The target was the bacterial ribosome hibernation promoting factor.

Target sequence: MIVNFTARHTELTEEIRDYCEKRLNRMGKILDEVQQIEVILTEEKSRKRVDLLIKRRGEDFALSEETTDMFNSLNQAFDNLERKIVKERRKLIQKRRRASSRQALTAPGSKPEVEAKLVLMPYYSDQPISFEEALIRLEEGRKEAFLFKKEGSEGWAVIFRRRDGTIGLVDPEA

Starting minibinder: SMADLAEYLRQANEAIKNGDDERVKEVSRQLFSYVADNALDDEEQAVAKVLQQGLQGAIEKAAKRKEAEQQ

Folding the sequences together gives this model.
Amino acid sequence: MIVNFTARHTELTEEIRDYCEKRLNRMGKILDEVQQIEVILTEEKSRKRVDLLIKRRGEDFALSEETTDMFNSLNQAFDNLERKIVKERRKLIQKRRRASSRQALTAPGSKPEVEAKLVLMPYYSDQPISFEEALIRLEEGRKEAFLFKKEGSEGWAVIFRRRDGTIGLVDPEA
Amino acid sequence: SMADLAEYLRQANEAIKNGDDERVKEVSRQLFSYVADNALDDEEQAVAKVLQQGLQGAIEKAAKRKEAEQQ
């Protein structure tokens, strides 16, 4: 797999290069059909844009993310890449199972929420809320985690859904 | 581990409380590197994602404040 970098109005630092290589290495074999990735970094004022151009045996595609921090843009772009490829591999595996099996099976227990559009969450709010309200927002949004500012505190905490269905709390001030 | 993510959140809380915009950026970079270097389970990935988004929000707020001061 070939990886190319292009920087437009910004610098391609060693830190950025290292981060990209780590992300691609971590993805590992899910990228085995990817022949080339072009990473394009663009800066305009405070906006940091990442474009990923993906060449593979199937169809080529592109992903774009733009935030005010280059590492956040990189992270979001690579997260989207990983999600897209994992989703495509899951669908391919299901098609192979159906071709091998003479039984038409409904997909029991696969209640995928992944076809729903990604809801980007501006959870960074100045308004403090209670744990109970944070739980309501977690449940209402069908989210796996929710970041909130605690009432009566300057500190932030995260609630999240555990695999067993219970609710976990990350609160470093406890 | 979740304990590691909790420590990053503690550092972020302290940086935000102190108004240390450069420290907030540093914590964000360290968290991104941590996520890249480690195999996180689904729960840890979800928590890390909202932490990264919250740190980005703080960085954006600080950048907008500096932009307004430079007029």
């Amino acid at each position: 797999m070939i990886v190319n970098f292009t920087a437009r109005h910004t610098e391609l630092t060693e830190e950025i290069r290292d981060y990209c290589e780590k992300r691609l290495n971590r993805m590992g074999k899910i990228l085995d059909e990817v022949q080339q990735i072009e990473v394009i970094l663009t800066e305009e004022k405070s906006r940091k844009r990442v474009d990923l151009l993906i060449k593979r045996r199937g169809e080529d595609f592109a992903l774009s993310e733009e935030t005010t921090d280059m590492f956040n843009s990189l992270n979001q772009a690579f997260d989207n890449l990983e999600r897209k490829i994992v989703k495509e591999r899951r669908k391919l595996i299901q098609k192979r199972r159906r071709a091998s099996s003479r039984q038409a099976l409904t997909a029991p227990g696969s209640k995928p929420e992944v076809e729903a559009k990604l809801v980007l969450m501006p959870y960074y709010s100045d308004q403090p809320i209670s744990f109970e309200e944070a739980l309501i927002r977690l449940e209402e949004g069908r989210k796996e985690a929710f970041l909130f500012k605690k009432e009566g505190s300057e500190g932030w905490a995260v609630i999240f859904r555990r695999r067993d269905g219970t609710i976990g709390l990350v609160d470093p001030e406890a | 581990s979740m304990a590691d993510l909790a420590e990053y959140l503690r550092q972020a809380n302290e940086a935000i409380k102190n108004g240390d915009d450069e420290r907030v950026k540093e914590v964000s970079r360290q968290l991104f590197s941590y996520v890249a270097d480690n195999a996180l389970d689904d729960e840890e990935q979800a928590v890390a994602k909202v932490l990264q988004q919250g740190l980005q929000g703080a960085i954006e707020k600080a950048a907008k404040r500096k932009e307004a001061e430079q007029q």

All structures and binding changes described here were predicted by computation, and none was measured in the lab.

## Trial 1: M2F

M2F, in binder helix 1, was predicted to leave an equally good binder. The methionine had rested against target F160 and V170, whereas the more rigid phenylalanine kept only F160. Elsewhere, binder K17 gained a salt bridge to target E154, and binder A46 lost touch with target E144. The starting design remained the reference, meaning the best design so far and the one to which each new mutation was applied.

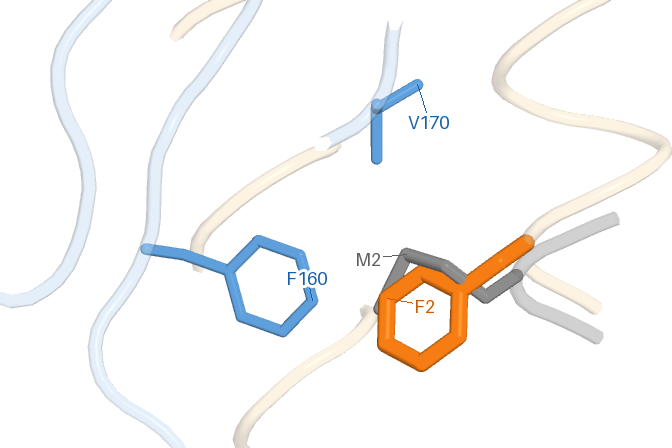
M2F is shown with the old side chain in gray, the new one in orange, and target F160 and V170 in blue. These views use one predicted model apiece and draw its polar contacts as dashes; the text follows the consensus of the predictions, so the two can differ.

## Trial 2: Q45S

The short version for Q45S, in helix 3, was likely no change in predicted binding. The glutamine had only grazed target R26, so little was given up when the shorter serine made no lasting contact. The mutation was not kept.

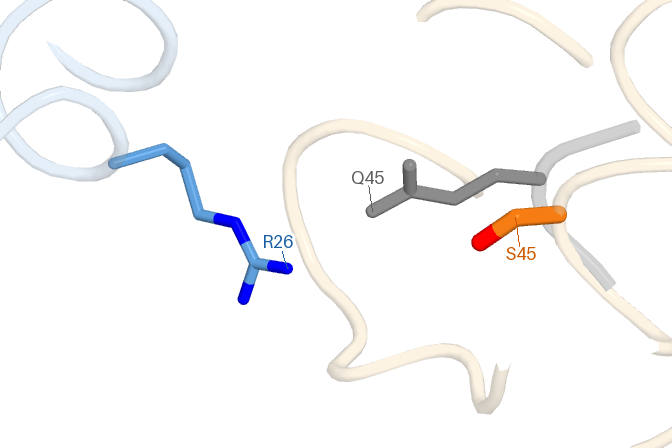
Q45S is shown beside target R26.

## Trial 3: L9S

Swapping in L9S left a far weaker predicted binder of the target. From helix 1, the leucine had nestled against target W156, A157 and P172. With serine, the binder could not be placed reliably on the target. A small polar side chain probably could not cover this hydrophobic patch, and the reference kept its leucine.

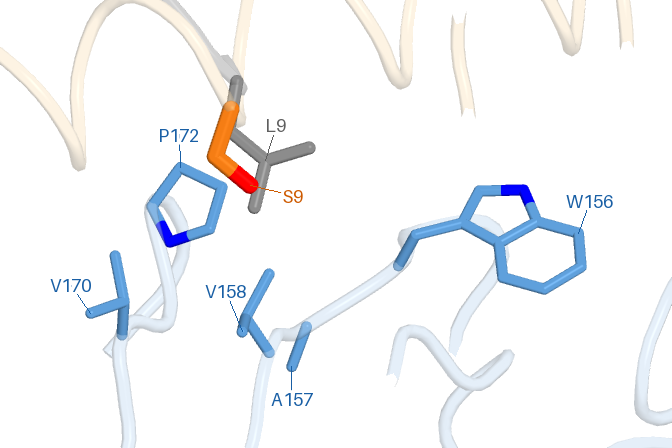
L9S is shown among target W156, A157, V158, V170 and P172.

## Trial 4: A6N

With A6N, the modelled complex seemed more tightly bound. The alanine, in helix 1, had scarcely reached target V170 and P172, while asparagine lay against both. Its extra reach may have been what mattered, since even a polar residue can add packing surface. A backbone hydrogen bond to target R26 also passed from binder V35 to N38. This design became the reference.

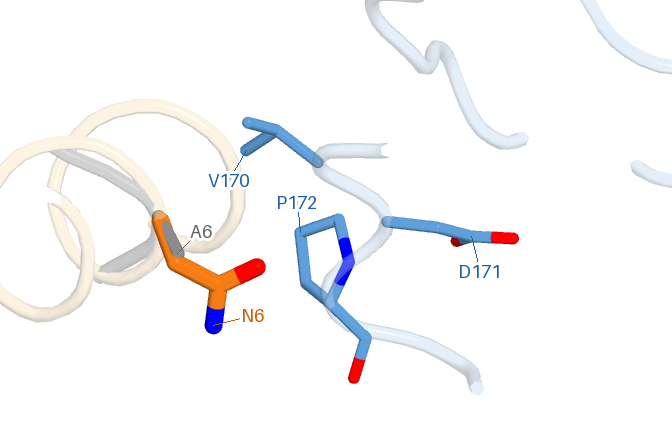
A6N is shown with target V170, D171 and P172.

## Trial 5: A36D

With A36D, the prediction was that the binder might well bind just as before. The helix 2 alanine had sat against target Y19 and R23, and the aspartate leaned on target R26 instead, without forming a salt bridge. Other contacts fell away, including the packing of binder D37 on target K22, so gains and losses may have cancelled. The reference was unchanged.

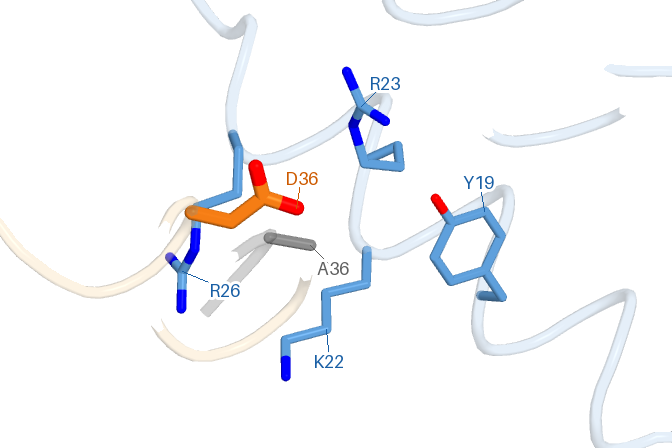
A36D is shown with target Y19, K22, R23 and R26.

## Trial 6: N38W

The binder with N38W was expected to bind about as avidly as the reference. This loop residue had hydrogen-bonded to target R26 through its backbone, and tryptophan, despite its size, found no stable contact. That hydrogen bond therefore appeared dispensable. The mutation was set aside.

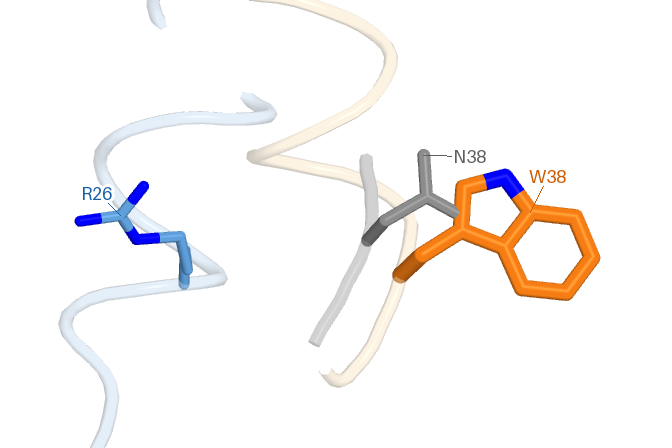
N38W is shown near target R26.

## Trial 7: A58Y

A58Y, in helix 3, left an equally good binder by prediction. Alanine had made no consistent contact, and the much larger tyrosine only brushed target Y123. In helix 2, binder F32 lost target F71 and N72, while binder A36 traded target R23 for K22. These shifts had no evident net effect, and the reference stood.

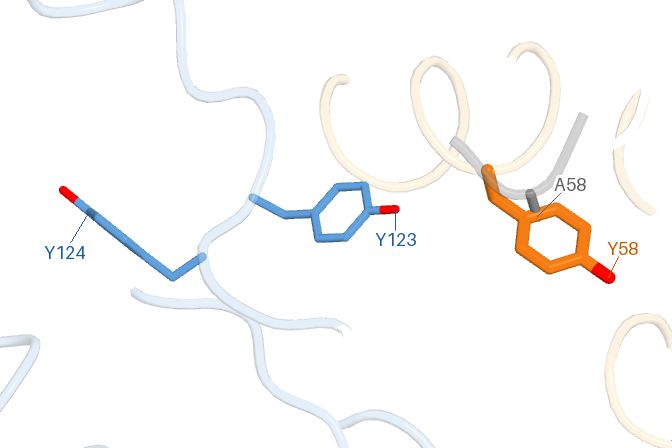
A58Y is shown with target Y123 and Y124.

## Trial 8: S33F

For S33F, the prediction in short was likely better binding. The serine in helix 2 had hardly met target Y19. Phenylalanine spread across target E15, D18, Y19, K22 and F71, although binder A36 lost contact with target R23. The ring probably filled an unused surface, where aromatic residues and the carbon stems of charged side chains offered good packing. S33F joined A6N in the reference.

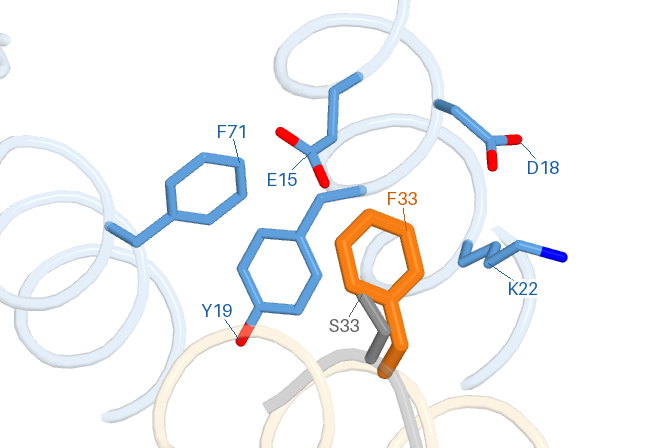
S33F is shown among target E15, D18, Y19, K22 and F71.

## Trial 9: E43W

Swapping in E43W left a much weaker binder in the computed comparison. The helix 3 glutamate had lain against target F160 and R162 and hydrogen-bonded to the backbone of target R163. Tryptophan touched the whole stretch from F160 to R163 but lacked that bond. A bulky, rigid ring may have suited this arginine-rich edge poorly, however many residues it touched. The mutation was dropped.

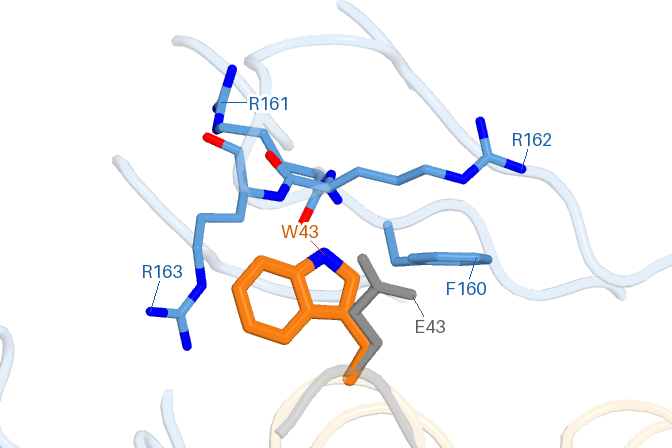
E43W is shown with target F160, R161, R162 and R163.

## Trial 10: N13L

With N13L, the predicted complex seemed far more loosely bound. The helix 1 asparagine had fitted against target G155 and W156 and hydrogen-bonded to the W156 backbone. Leucine, similar in size but without a polar group, met target L169 instead as the binder shifted, and binder M2 and N6 both lost target V170. The asparagine's bond had plausibly held the helix in register. The reference retained N13.

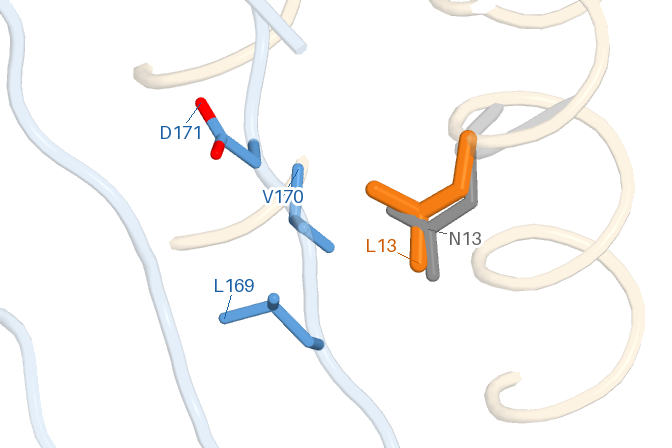
N13L is shown near target L169, V170 and D171, with the old binder laid onto the new pose.

## Trial 11: K61Y

With K61Y, the binder might well have bound as before, according to the prediction. The helix 3 lysine had formed a salt bridge with target D126, and tyrosine replaced it with packing against target Y124. The two interactions were apparently of similar worth, and the reference stayed as it was.

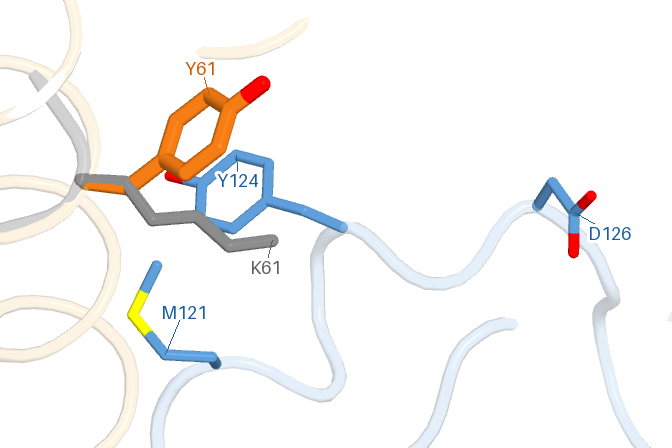
K61Y is shown with target M121, Y124 and D126.

## Trial 12: R29Y

The binder with R29Y was expected to bind less avidly than the reference. From helix 2, arginine had lain along target E15 and F71 and formed a salt bridge with E15. Tyrosine kept F71 and hydrogen-bonded to target D69, while binder E60 lost its hold on target T68. The neutral hydrogen bond probably did not make up for the lost charge pair. R29 was retained.

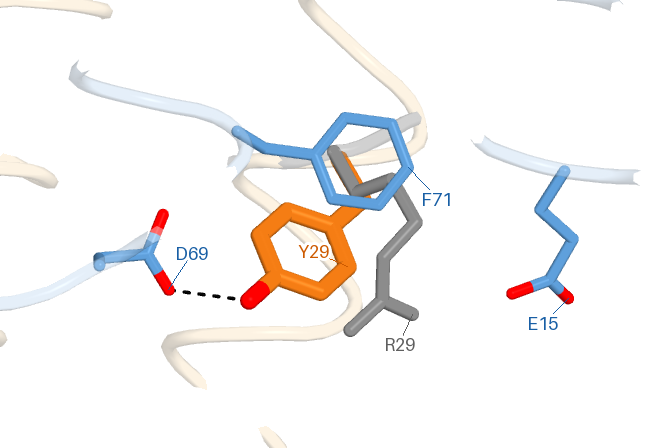
R29Y is shown with target E15, D69 and F71.

## Trial 13: D37R

D37R left a weaker predicted binder. The helix 2 aspartate had formed a salt bridge with target K22, whereas arginine found no steady partner. Binder R29 and F32, on the same helix, also lost packing. Reversing the charge likely removed an attraction and may have added repulsion from this basic part of the target. The mutation was discarded.

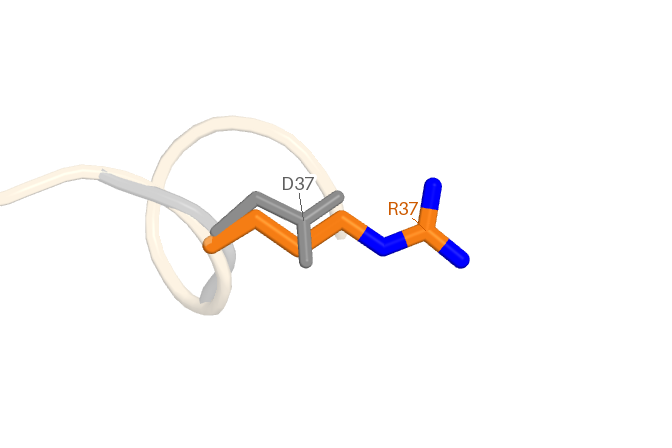
D37R is shown with the old binder laid onto the new pose and no target residue close enough to be drawn.

## Trial 14: E43R

The short version for E43R was likely no change in computed binding. Arginine lay against target R162 and R163, giving up the glutamate's contact with target F160 and its hydrogen bond to the R163 backbone. Loss of that bond or of the negative charge was thus unlikely to explain E43W by itself. The position seemed to accept a flexible polar side chain of either charge. The reference kept E43.

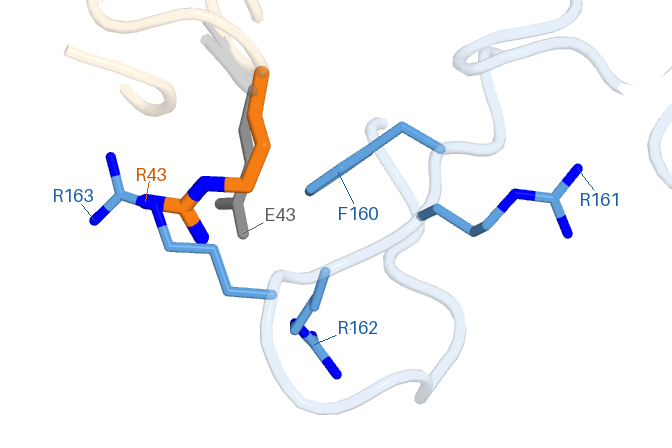
E43R is shown beside target F160, R161, R162 and R163.

## Trial 15: I59H

Swapping in I59H, in helix 3, was predicted to leave a weaker binder of the target. Isoleucine had lightly touched target T68, D69 and N72, and histidine grazed only T68 and D69. Binder E60 lost its hydrogen bonding to target T68, and binder F33 lost target D18. The faint contacts at position 59 explained little, so the effect may have been indirect. I59 stayed.

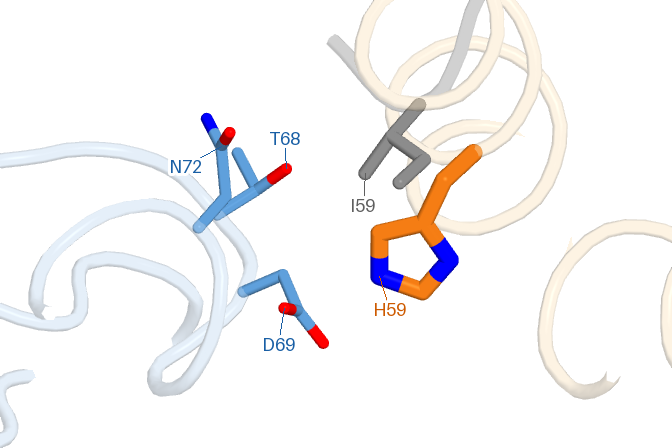
I59H is shown with target T68, D69 and N72.

## Trial 16: I16Q

With I16Q, the modelled complex seemed more tightly bound. The helix 1 isoleucine had only skimmed target W156, while glutamine settled against it. Binder A12 and L51 also closed on W156, with L51 leaving target V158. Better enclosure of the tryptophan was a plausible cause, and the gain came even though binder E60 lost its hydrogen bonding to target T68. I16Q was carried into the reference.

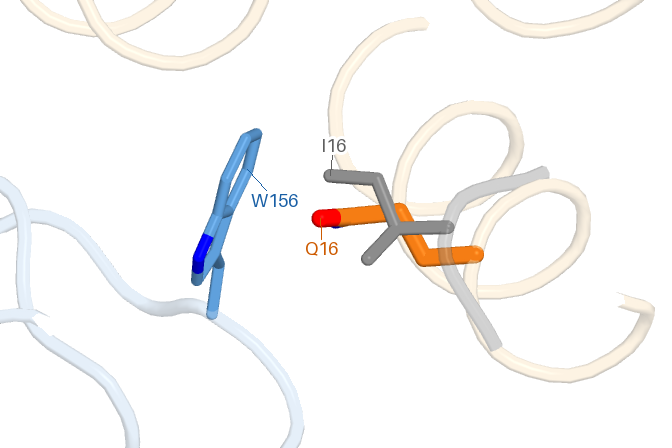
I16Q is shown beside target W156.

## Trial 17: Q16M

With Q16M, the prediction was that the binder might well bind less avidly. Methionine still lay against target W156, but binder A12 no longer did, and binder A36 lost its backbone hydrogen bond to target R26. Binder E60 regained its bonding to target T68, without rescuing the design. Since both isoleucine and methionine fared worse than glutamine, a polar tip may have suited this site, although no hydrogen bond from Q16 to the target was seen. The reference kept Q16.

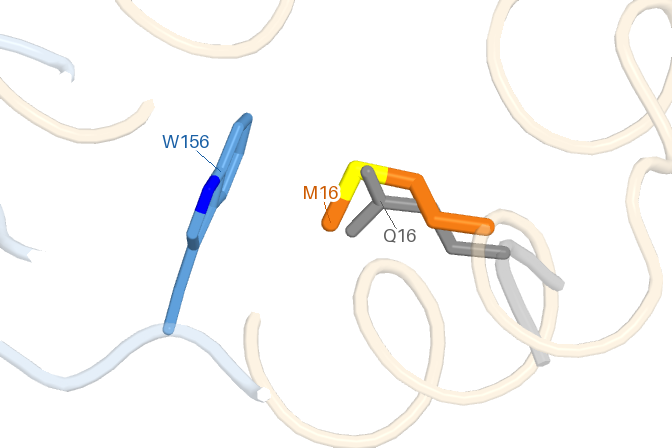
Q16M is shown next to target W156.

## Trial 18: Q56A

The binder with Q56A was expected to bind about as avidly as the reference. The helix 3 glutamine had hydrogen-bonded to target D69 and N72, whereas alanine just brushed target N72 and L120. Binder E60 meanwhile picked up packing on target T67 and hydrogen bonds to target T68, which may have compensated. The mutation was not adopted.

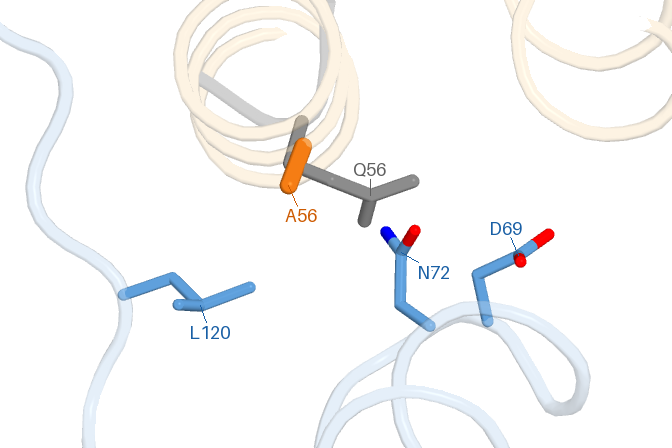
Q56A is shown with target D69, N72 and L120.

## What the predictions favored

The best design carried A6N, I16Q and S33F. It was predicted to bind far better than the starting design, and its interface was modelled with confidence.

Final sequence: SMADLNEYLRQANEAQKNGDDERVKEVSRQLFFYVADNALDDEEQAVAKVLQQGLQGAIEKAAKRKEAEQQ

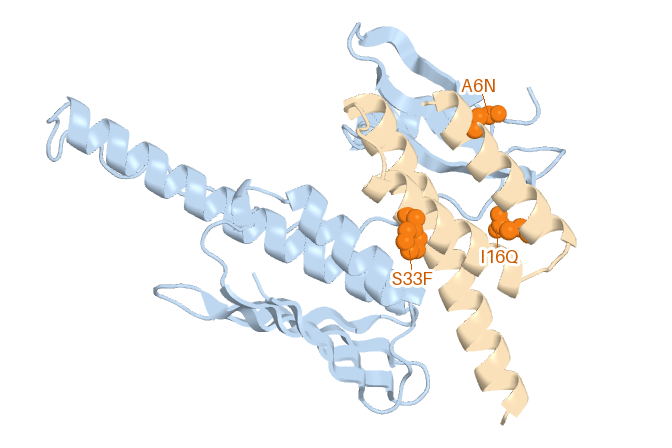
The whole final complex is shown with the target in pale blue, the binder in pale orange, and the side chains from A6N, I16Q and S33F as orange spheres.

On binder helix 1, the predictions favored a close fit to the target surface around W156, V170 and P172. This called for a hydrophobic side chain at position 9 and a hydrogen-bonding asparagine at 13. Asparagine at 6 and glutamine at 16 extended the packing at either end.

On helix 2, they favored an aromatic ring at position 33, against target Y19 and F71. Complementary charges flanked it, with binder R29 facing target E15 and binder D37 facing target K22.

On helix 3, they favored a flexible, charged residue over tryptophan at 43, and isoleucine over histidine at 59. Binder V47, V50, L51 and L55 lay against the target's strands, but their importance went untested. Binder positions 2, 36, 38, 45, 56, 58 and 61 each tolerated the one mutation tried, without benefit.

The predictions weighed most heavily against shrinking binder L9 to a small polar residue, replacing N13 with a hydrophobic one, and putting a bulky ring at 43. They also disfavored breaking the charge pairs at 29 and 37, and placing isoleucine or methionine at 16.